This design is a 93-residue minibinder built against a nucleotidyltransferase domain-containing protein from an Armatimonadota bacterium. Every structure and every shift in binding described here was computed; nothing was measured at the bench.

The target's sequence: MCDETLQRAKRIITEEVEKAGCRVVKVILFGSRARGDARADSDWDFLVVVDHDIPPAVRREILGETSVHLVRHGIVADILIHSLSVMAAHQDDVGHIAYYALKEGAEV

The starting binder's sequence: QKEVKLSRRLLVKAMKQIAKIFADPEGKSSTAEAMIKFFKNLSGTDFDDDAARKAFKEVLGVDADQALTKENFAKFLKNVDKLVDILFPDELQ

Modelled complex:
């Protein structure tokens, strides 16, 4: 696992979300890179926890800008954004990605 | 911050990721035009907006003001290699 790539991705994600006026509470790496079974060309999986709900259209704009900036650094990532309230509502819901990100992910 | 040259493979992966972000199965909150904007932002050179809109119409049957629905997202995935050549001719030379 490349620690430099992880820190670059975290920085880009955090900067784009906060530039949009949203506050990042934490970033959770999950999926194969968090489990330690990723290959060099595996995609990245991030869950961004923000302090307040973000309207879907605004979320799409943030994710689009973030994806463009990540790709310019050679990083392709699946990024989910959920508020603290969504995380709290679904932290015990085995059918929700918040459960799996919290269970197997690592705060980075 | 070190940027990399956008290879064809990286562009295809990025296009799929952007399309996934903007796919809207109910057609209520996004448009193909909004997605095309981010394809334009990927380009390091001039981007031909009209060619992009035309390609979406001709290849996918999607007008710029339409959402990228589940069906059209599936068509996008099947045709992404064709679309990358149309949308990023200068990047791939």
């Amino acid at each position: 696992m490349c620690d430099e790539t992880l820190q670059r991705a975290k920085r880009i994600i955090t900067e784009e979300v906060e530039k949009a006026g949203c506050r990042v509470v934490k970033v959770i790496l999950f999926g194969s890179r968090a489990r330690g079974d990723a290959r060099a060309d595996s995609d990245w999986d991030f869950l961004v926890v923000v302090d307040h709900d973000i309207p879907p259209a605004v979320r799409r704009e943030i994710l689009g800008e973030t994806s463009v900036h990540l790709v310019r650094h050679g990083i392709v990532a699946d990024i989910l954004i959920h508020s603290l309230s969504v995380m709290a509502a679904h932290q015990d819901d085995v059918g929700h990605i918040a459960y799996y990100a919290l269970k197997e992910g690592a705060e980075v | 911050q070190k940027e990399v040259k956008l290879s064809r493979r990286l562009l295809v992966k990025a296009m799929k990721q952007i399309a996934k972000i903007f796919a809207d199965p109910e057609g209520k909150s996004s448009t193909a035009e909004a997605m095309i904007k981010f394809f334009k932002n990927l380009s390091g050179t001039d981007f031909d907006d009209d060619a992009a809109r035309k390609a979406f119409k001709e290849v996918l049957g999607v007008d710029a003001d339409q959402a990228l629905t589940k069906e059209n997202f599936a068509k996008f995935l099947k045709n992404v290699d064709k679309l990358v050549d149309i949308l990023f001719p200068d990047e791939l030379q």

In the starting model, the binder lies against target helices spanning P56 to H73 and reaches the neighboring strand at V76 to D78. Its first loop runs along R72 and H73, with V4 pairing backbone to backbone with R72. Helix 1 sets L10 and A14 against V71, K13 in a salt bridge with D43, and Q17 in hydrogen bonds at A77 and D78. Helix 2 places F38 over E61, G64, E65 and V68, and L42 against V71. The loop between these helices sits near R60.

Each round below edits the best design so far.

## Round 1: L6D, F22Q and S43Q

The edits were L6→D in the first loop, F22→Q near the end of helix 1, and S43→Q just after helix 2. For this variant, we'd expect binding to be far weaker than that of the best design so far, so none was kept. L6 had rested on the target's V71, while D6 found no steady partner. Q22 kept only a slight touch on R60, and the first loop lost its contacts with R72 and H73. A likely factor is that a charged aspartate suits greasy V71 poorly, though the three edits can't be separated.

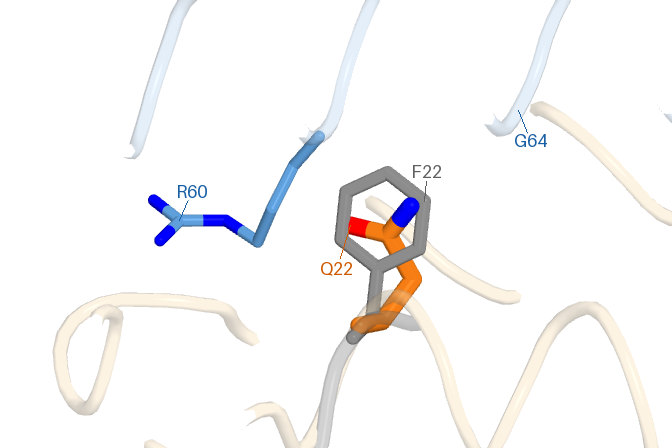
F22→Q near target residues R60 and G64, with the old side chain in gray, the new one in orange and the target's residues in blue. Each close-up shows one of several predicted models, with close polar atoms joined by dashes; the text follows the consensus of the predictions, so the two can differ.

## Round 2: P25Y and F38H

P25→Y changed the loop after helix 1, and F38→H changed the middle of helix 2. Probably, this pair leaves the binder holding the target more tightly, and both edits were carried forward. P25 had touched nothing steadily; Y25 lay against P56, R59, R60 and L63 and hydrogen-bonded to R59. H38 gave up F38's contact with V68 but gained a hydrogen bond to E61. Tyrosine's broad ring plausibly helped by covering surface that proline left open, but the pair was tested only together.

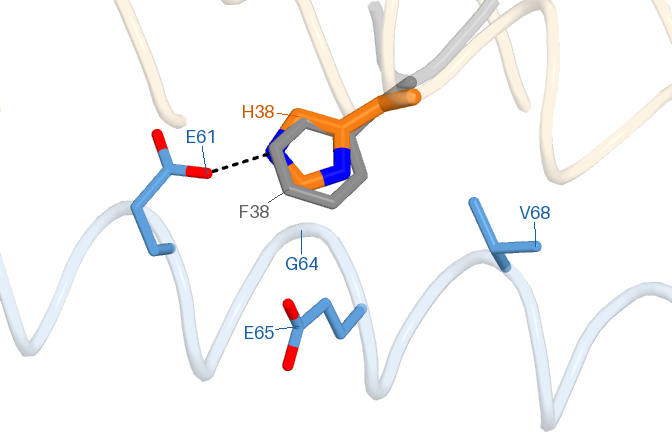
F38→H beside target residues E61, G64, E65 and V68.

## Round 3: F22S, K37R and N41H

F22→S trimmed helix 1, while K37→R and N41→H altered helix 2. With these edits, the predicted hold of the binder on the target is about unchanged, and the best design so far stayed as it was. S22 lost most of F22's contact with R60. In exchange, R37 formed a salt bridge with E61 and H41 hydrogen-bonded to E65, but Y25 let go of R59 and L63. The new polar contacts may have offset the lost ones.

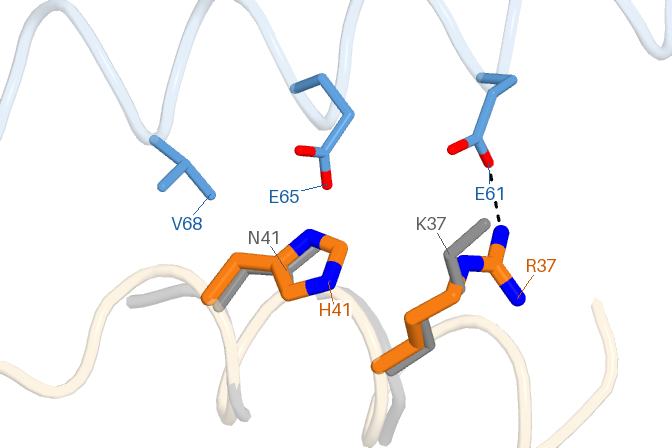
N41→H and K37→R near target residues E61, E65 and V68.

## Round 4: V4A, F22L and L42M

V4→A shortened a side chain in the first loop, F22→L replaced a ring on helix 1, and L42→M changed helix 2. For this variant, the predicted strength of binding shrinks sharply, and the edits were dropped. A4 kept its backbone pairing with R72 but lost touch with G74. L22 still met R60, M42 lost V71, and Y25 came away from P56, R59 and L63. Alanine's smaller greasy surface may be part of the cost, but no single edit can be blamed.

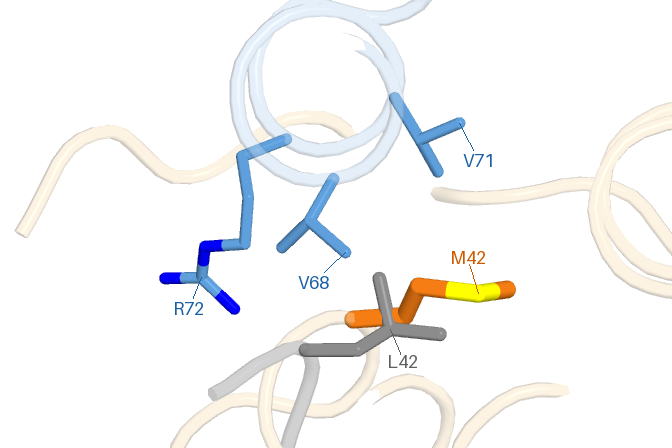
L42→M near target residues V68, V71 and R72.

## Round 5: L10Y and H38F

L10→Y altered helix 1, and H38→F restored the starting residue on helix 2. For this variant, we'd expect binding to be far weaker than that of the best design so far, which stayed in place. Y10 touched G74 instead of V71. F38 regained V68 but lost the hydrogen bond to E61, which phenylalanine's side chain cannot make. That loss may have contributed, though the drop could equally belong to L10→Y.

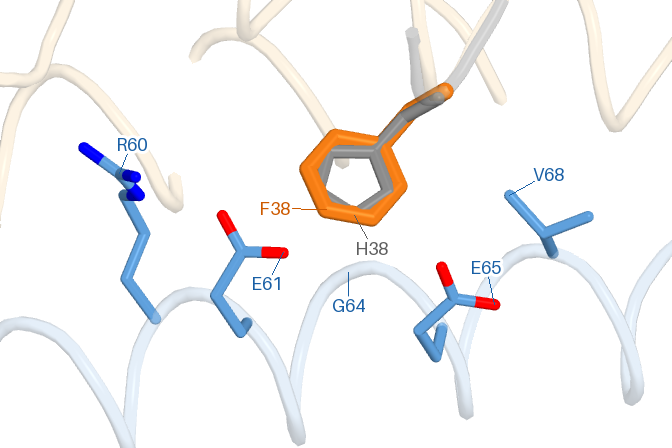
H38→F among target residues R60, E61, G64, E65 and V68.

## Round 6: E3Y, K13F and H38Q

E3→Y sat in the first loop, K13→F on helix 1, and H38→Q on helix 2. Probably, the trio leaves the binder holding the target far less tightly, and it was not kept. E3 had been paired with R72 and K13 with D43; neither aromatic replacement could keep a salt bridge. Q38 still hydrogen-bonded to E61. The lost charge pairs are the likeliest reason, although E91 picked up a new one with R72.

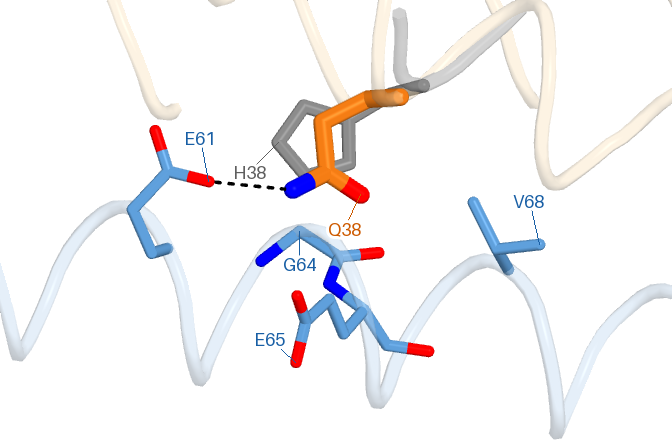
H38→Q near target residues E61, G64, E65 and V68.

## Round 7: Q17V and F22L

Both edits were on helix 1: Q17→V facing the strand, and F22→L near R60. With them, the predicted hold of the binder on the target loosens, and neither was kept. Q17's side chain had hydrogen-bonded to D78 and to the backbone of A77; V17 only grazed that area. L22 lost most of its contact with R60, and Y25 let go of P56, R59 and R60. Valine's side chain cannot hydrogen-bond, which plausibly accounts for some of the loss.

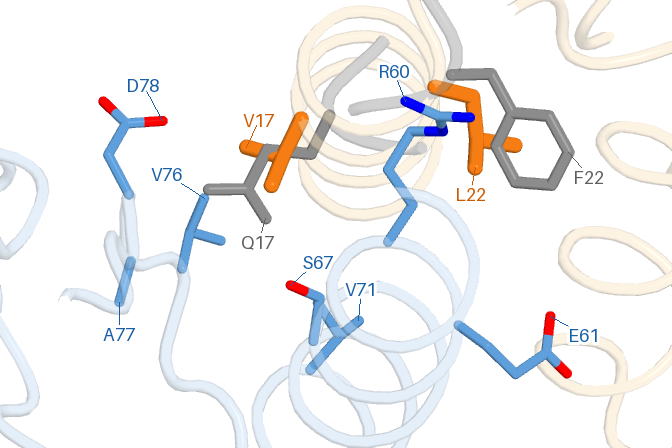
Q17→V and F22→L, with target residues including R60, V76, A77 and D78.

## Round 8: L10Y, Q17T and L42I

L10→Y and Q17→T changed helix 1, while L42→I changed helix 2. For this variant, the predicted strength of binding falls a long way, and the best design so far was unchanged. Y10 traded V71 for G74 and V76. T17 lost both of Q17's hydrogen bonds, and I42 kept V68 but not V71. Threonine can hydrogen-bond, so its shorter reach may be what failed here, but the other edits cloud the picture.

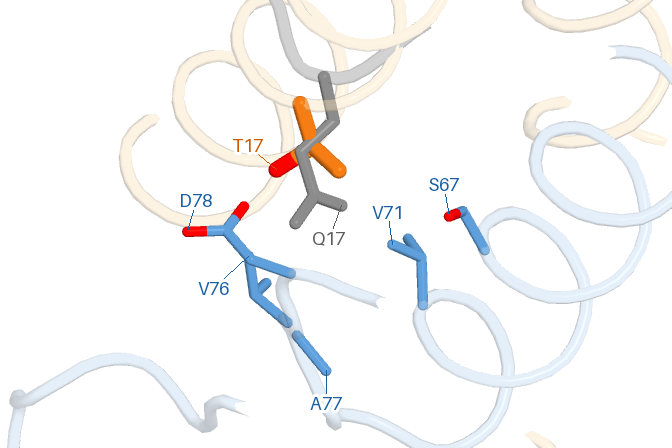
Q17→T near target residues S67, V71, V76, A77 and D78.

## Round 9: Q17M, F22L and L42V

Q17→M and F22→L fell on helix 1, and L42→V on helix 2. For this variant, we'd expect binding to be far weaker than that of the best design so far, so all three were set aside. The model could not settle on a reliable placement for the binder, so new contacts can't be read. One possible factor is the loss of Q17's polar side chain opposite D78.

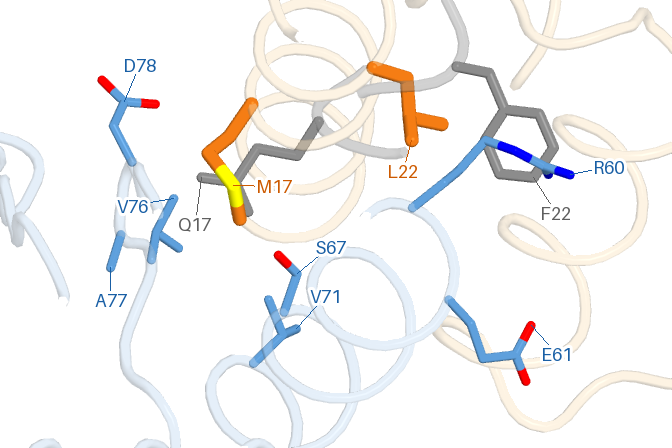
Q17→M and F22→L, with target residues including R60, V76, A77 and D78.

## Round 10: Q1Y and S43R

Q1→Y changed the binder's first residue, and S43→R the loop after helix 2. Probably, the pair leaves the binder holding the target less tightly, and it was not adopted. Q1 had rested on H73; Y1 swung to the target's R8 instead. R43, like S43, made only slight contact with R72. Two positive charges so close together may repel, though the moved Y1 could also matter.

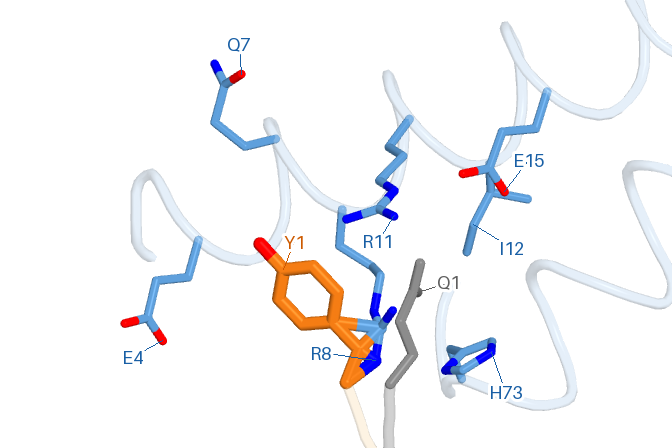
Q1→Y, with target residues including R8, R11 and H73.

## Round 11: V4I, E26P and S30A

V4→I was in the first loop, with E26→P and S30→A in the loop between helices 1 and 2. With these edits, the predicted hold of the binder on the target tightens, and all three were carried forward. I4 kept V4's backbone pairing with R72 and its contacts with H73 and G74. A30 lost a hydrogen bond to R60 but stayed against it, while Y25's backbone gained one there. P26 made only slight contact. These modest changes don't clearly explain the gain, or which edit earned it.

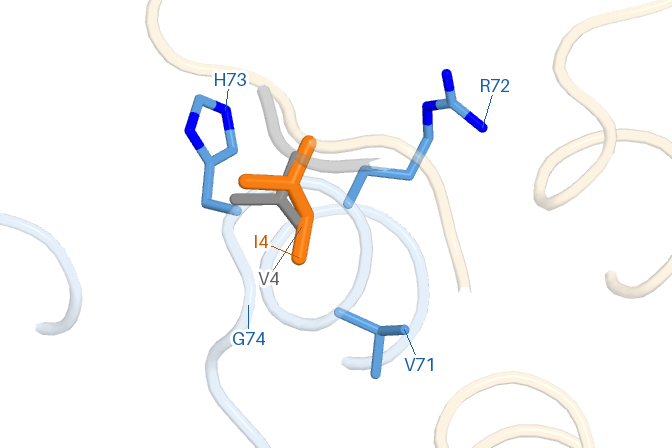
V4→I beside target residues V71, R72, H73 and G74.

## Round 12: K37R and N41K

Both edits were on helix 2: K37→R and N41→K. For this variant, the predicted strength of binding persists at about the same level, so the best design so far stayed. R37 only brushed E61. K41 formed a salt bridge with E65, where N41 had made just slight contact with V68 and R72, and H38 also hydrogen-bonded to E65. The contacts don't show why these additions brought no clear benefit.

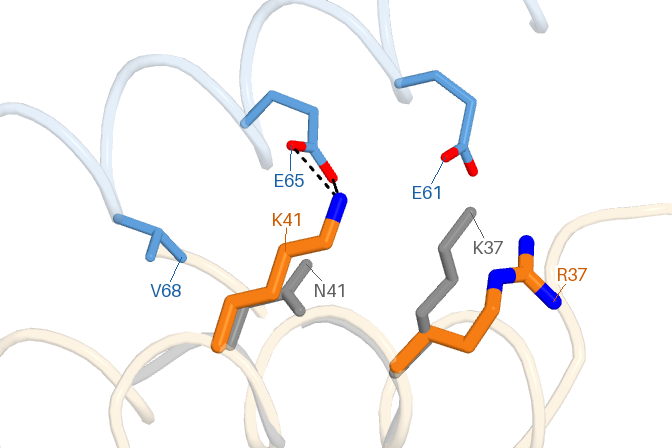
N41→K and K37→R near target residues E61, E65 and V68.

## Round 13: N41K and F73L

N41→K returned on helix 2, this time with F73→L on helix 4. For this variant, we'd expect binding to be roughly on par with the best design so far, which was kept. K41 again paired with E65, and H38 again reached it too. Residue 73 touched nothing on the target before or after. The salt bridge may simply sit where its gain is offset by the cost of stripping water from the charges.

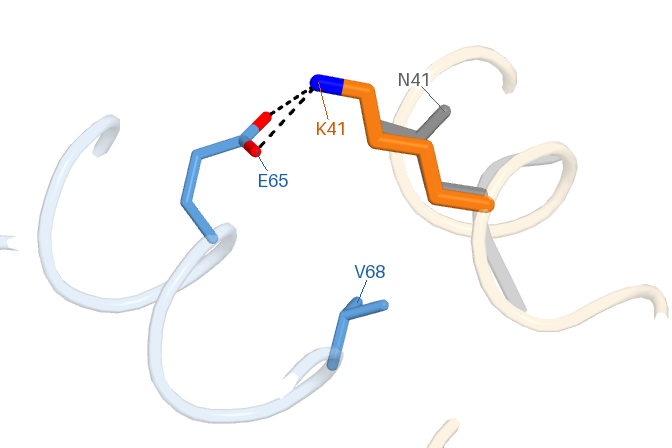
N41→K beside target residues E65 and V68.

## Round 14: A14L, S29R and A30N

A14→L enlarged a helix 1 residue, while S29→R and A30→N changed the loop near R60. Probably, the trio leaves the binder holding the target far less tightly, and it was rejected. A14 had sat on V71, S29 had hydrogen-bonded to R60, and A30 had rested on R60. The variant had no trustworthy placement, so its contacts can't be compared. An arginine brought toward R60 may add repulsion.

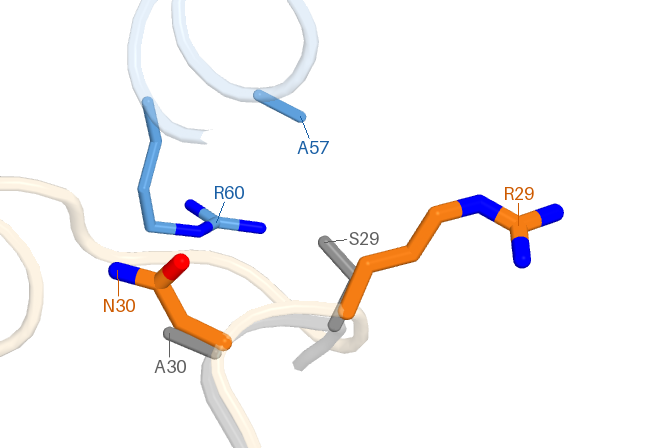
S29→R and A30→N near target residues A57 and R60, with the variant laid onto the earlier design's pose.

## Round 15: Y25P and H38M

Y25→P restored the starting loop residue, and H38→M changed helix 2. With this pair, the predicted hold of the binder on the target loosens, and neither was kept. P25 kept its backbone hydrogen bond to R60 but lost Y25's side-chain contacts with P56, R59, R60 and L63. M38 touched E61 without hydrogen-bonding to it. The missing tyrosine ring is a plausible reason, but position 38 changed too.

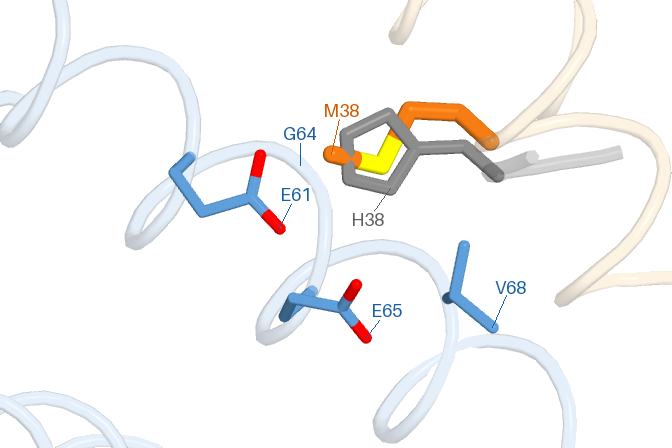
H38→M near target residues E61, G64, E65 and V68.

## Round 16: L11Y and V59I

L11→Y was on helix 1 and V59→I on helix 3. For this variant, the predicted strength of binding persists, about level with the best design so far, which did not change. Neither residue touched the target before or after, which fits the lack of any clear effect.

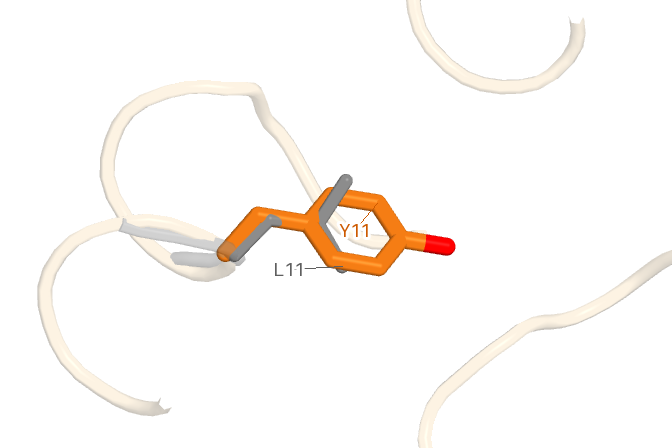
L11→Y, with no target residue close enough to be drawn.

## Round 17: A14G, G44D and E91D

A14→G was on helix 1, G44→D after helix 2, and E91→D near the binder's end. For this variant, we'd expect binding to be about on par with the best design so far, so the edits were not carried forward. G14 lost most of A14's contact with V71, D44 only skimmed R72, and D91 touched nothing. Alanine and glycine differ by a single methyl group, so little may have been at stake.

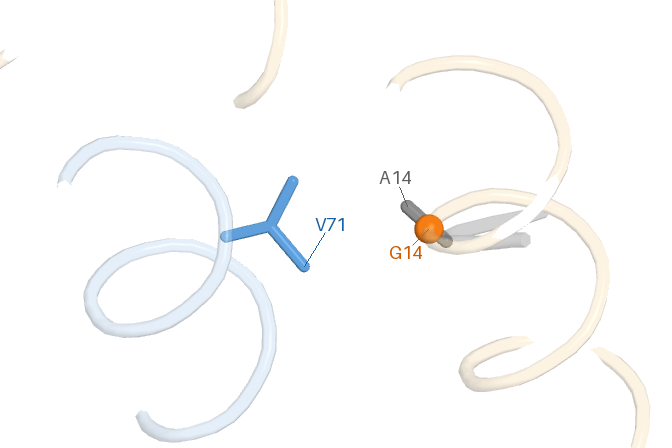
A14→G beside target residue V71.

## The design that came out ahead

The overall best is the round 11 design, which carries V4→I, P25→Y, E26→P, S30→A and F38→H. It is predicted to bind far more strongly than the starting design, and its modelled interface is confident.

The final binder's sequence: QKEIKLSRRLLVKAMKQIAKIFADYPGKSATAEAMIKHFKNLSGTDFDDDAARKAFKEVLGVDADQALTKENFAKFLKNVDKLVDILFPDELQ

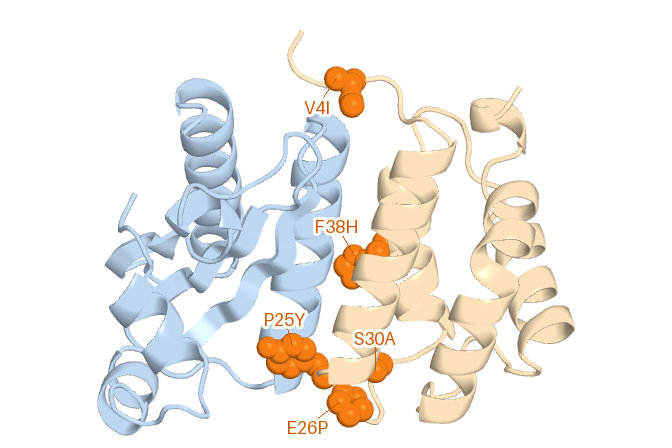
The whole final complex, with the target in pale blue, the binder in pale orange, and the side chains that differ from the start as orange spheres.

## What this target wants from a binder

The predictions favor a greasy core framed by well-placed polar groups. Around the target's V68 and V71, they favor leucine at binder positions 6, 10 and 42: every replacement tried there came with a large predicted loss, though always alongside other edits. Position 4 favors a branched greasy residue, with isoleucine in the best design and alanine in a much weaker variant.

Near P56, R59, R60 and L63, tyrosine at 25 is favored over proline, although position 38 changed in both comparisons. At 38 itself, histidine, which can hydrogen-bond to E61, is the best-supported choice; phenylalanine, glutamine and methionine all appeared in weaker variants.

Charge should match the target. E3 facing R72 and K13 facing D43 look worth keeping, though they were replaced only together. Q17 suits the polar edge at A77 and D78; valine, threonine and methionine there all came with losses. Extra positive charge near R60 or R72 looks risky, but that rests on mixed variants.

Some positions are forgiving. Histidine or lysine at 41 gained contacts with E65 without a clear predicted benefit, and glycine at 14 cost little. F22 may be less critical than its contact with R60 suggests, since serine was tolerated in one combination. The predictions favor protecting the greasy center and its matched charges before adding new contacts at the rim.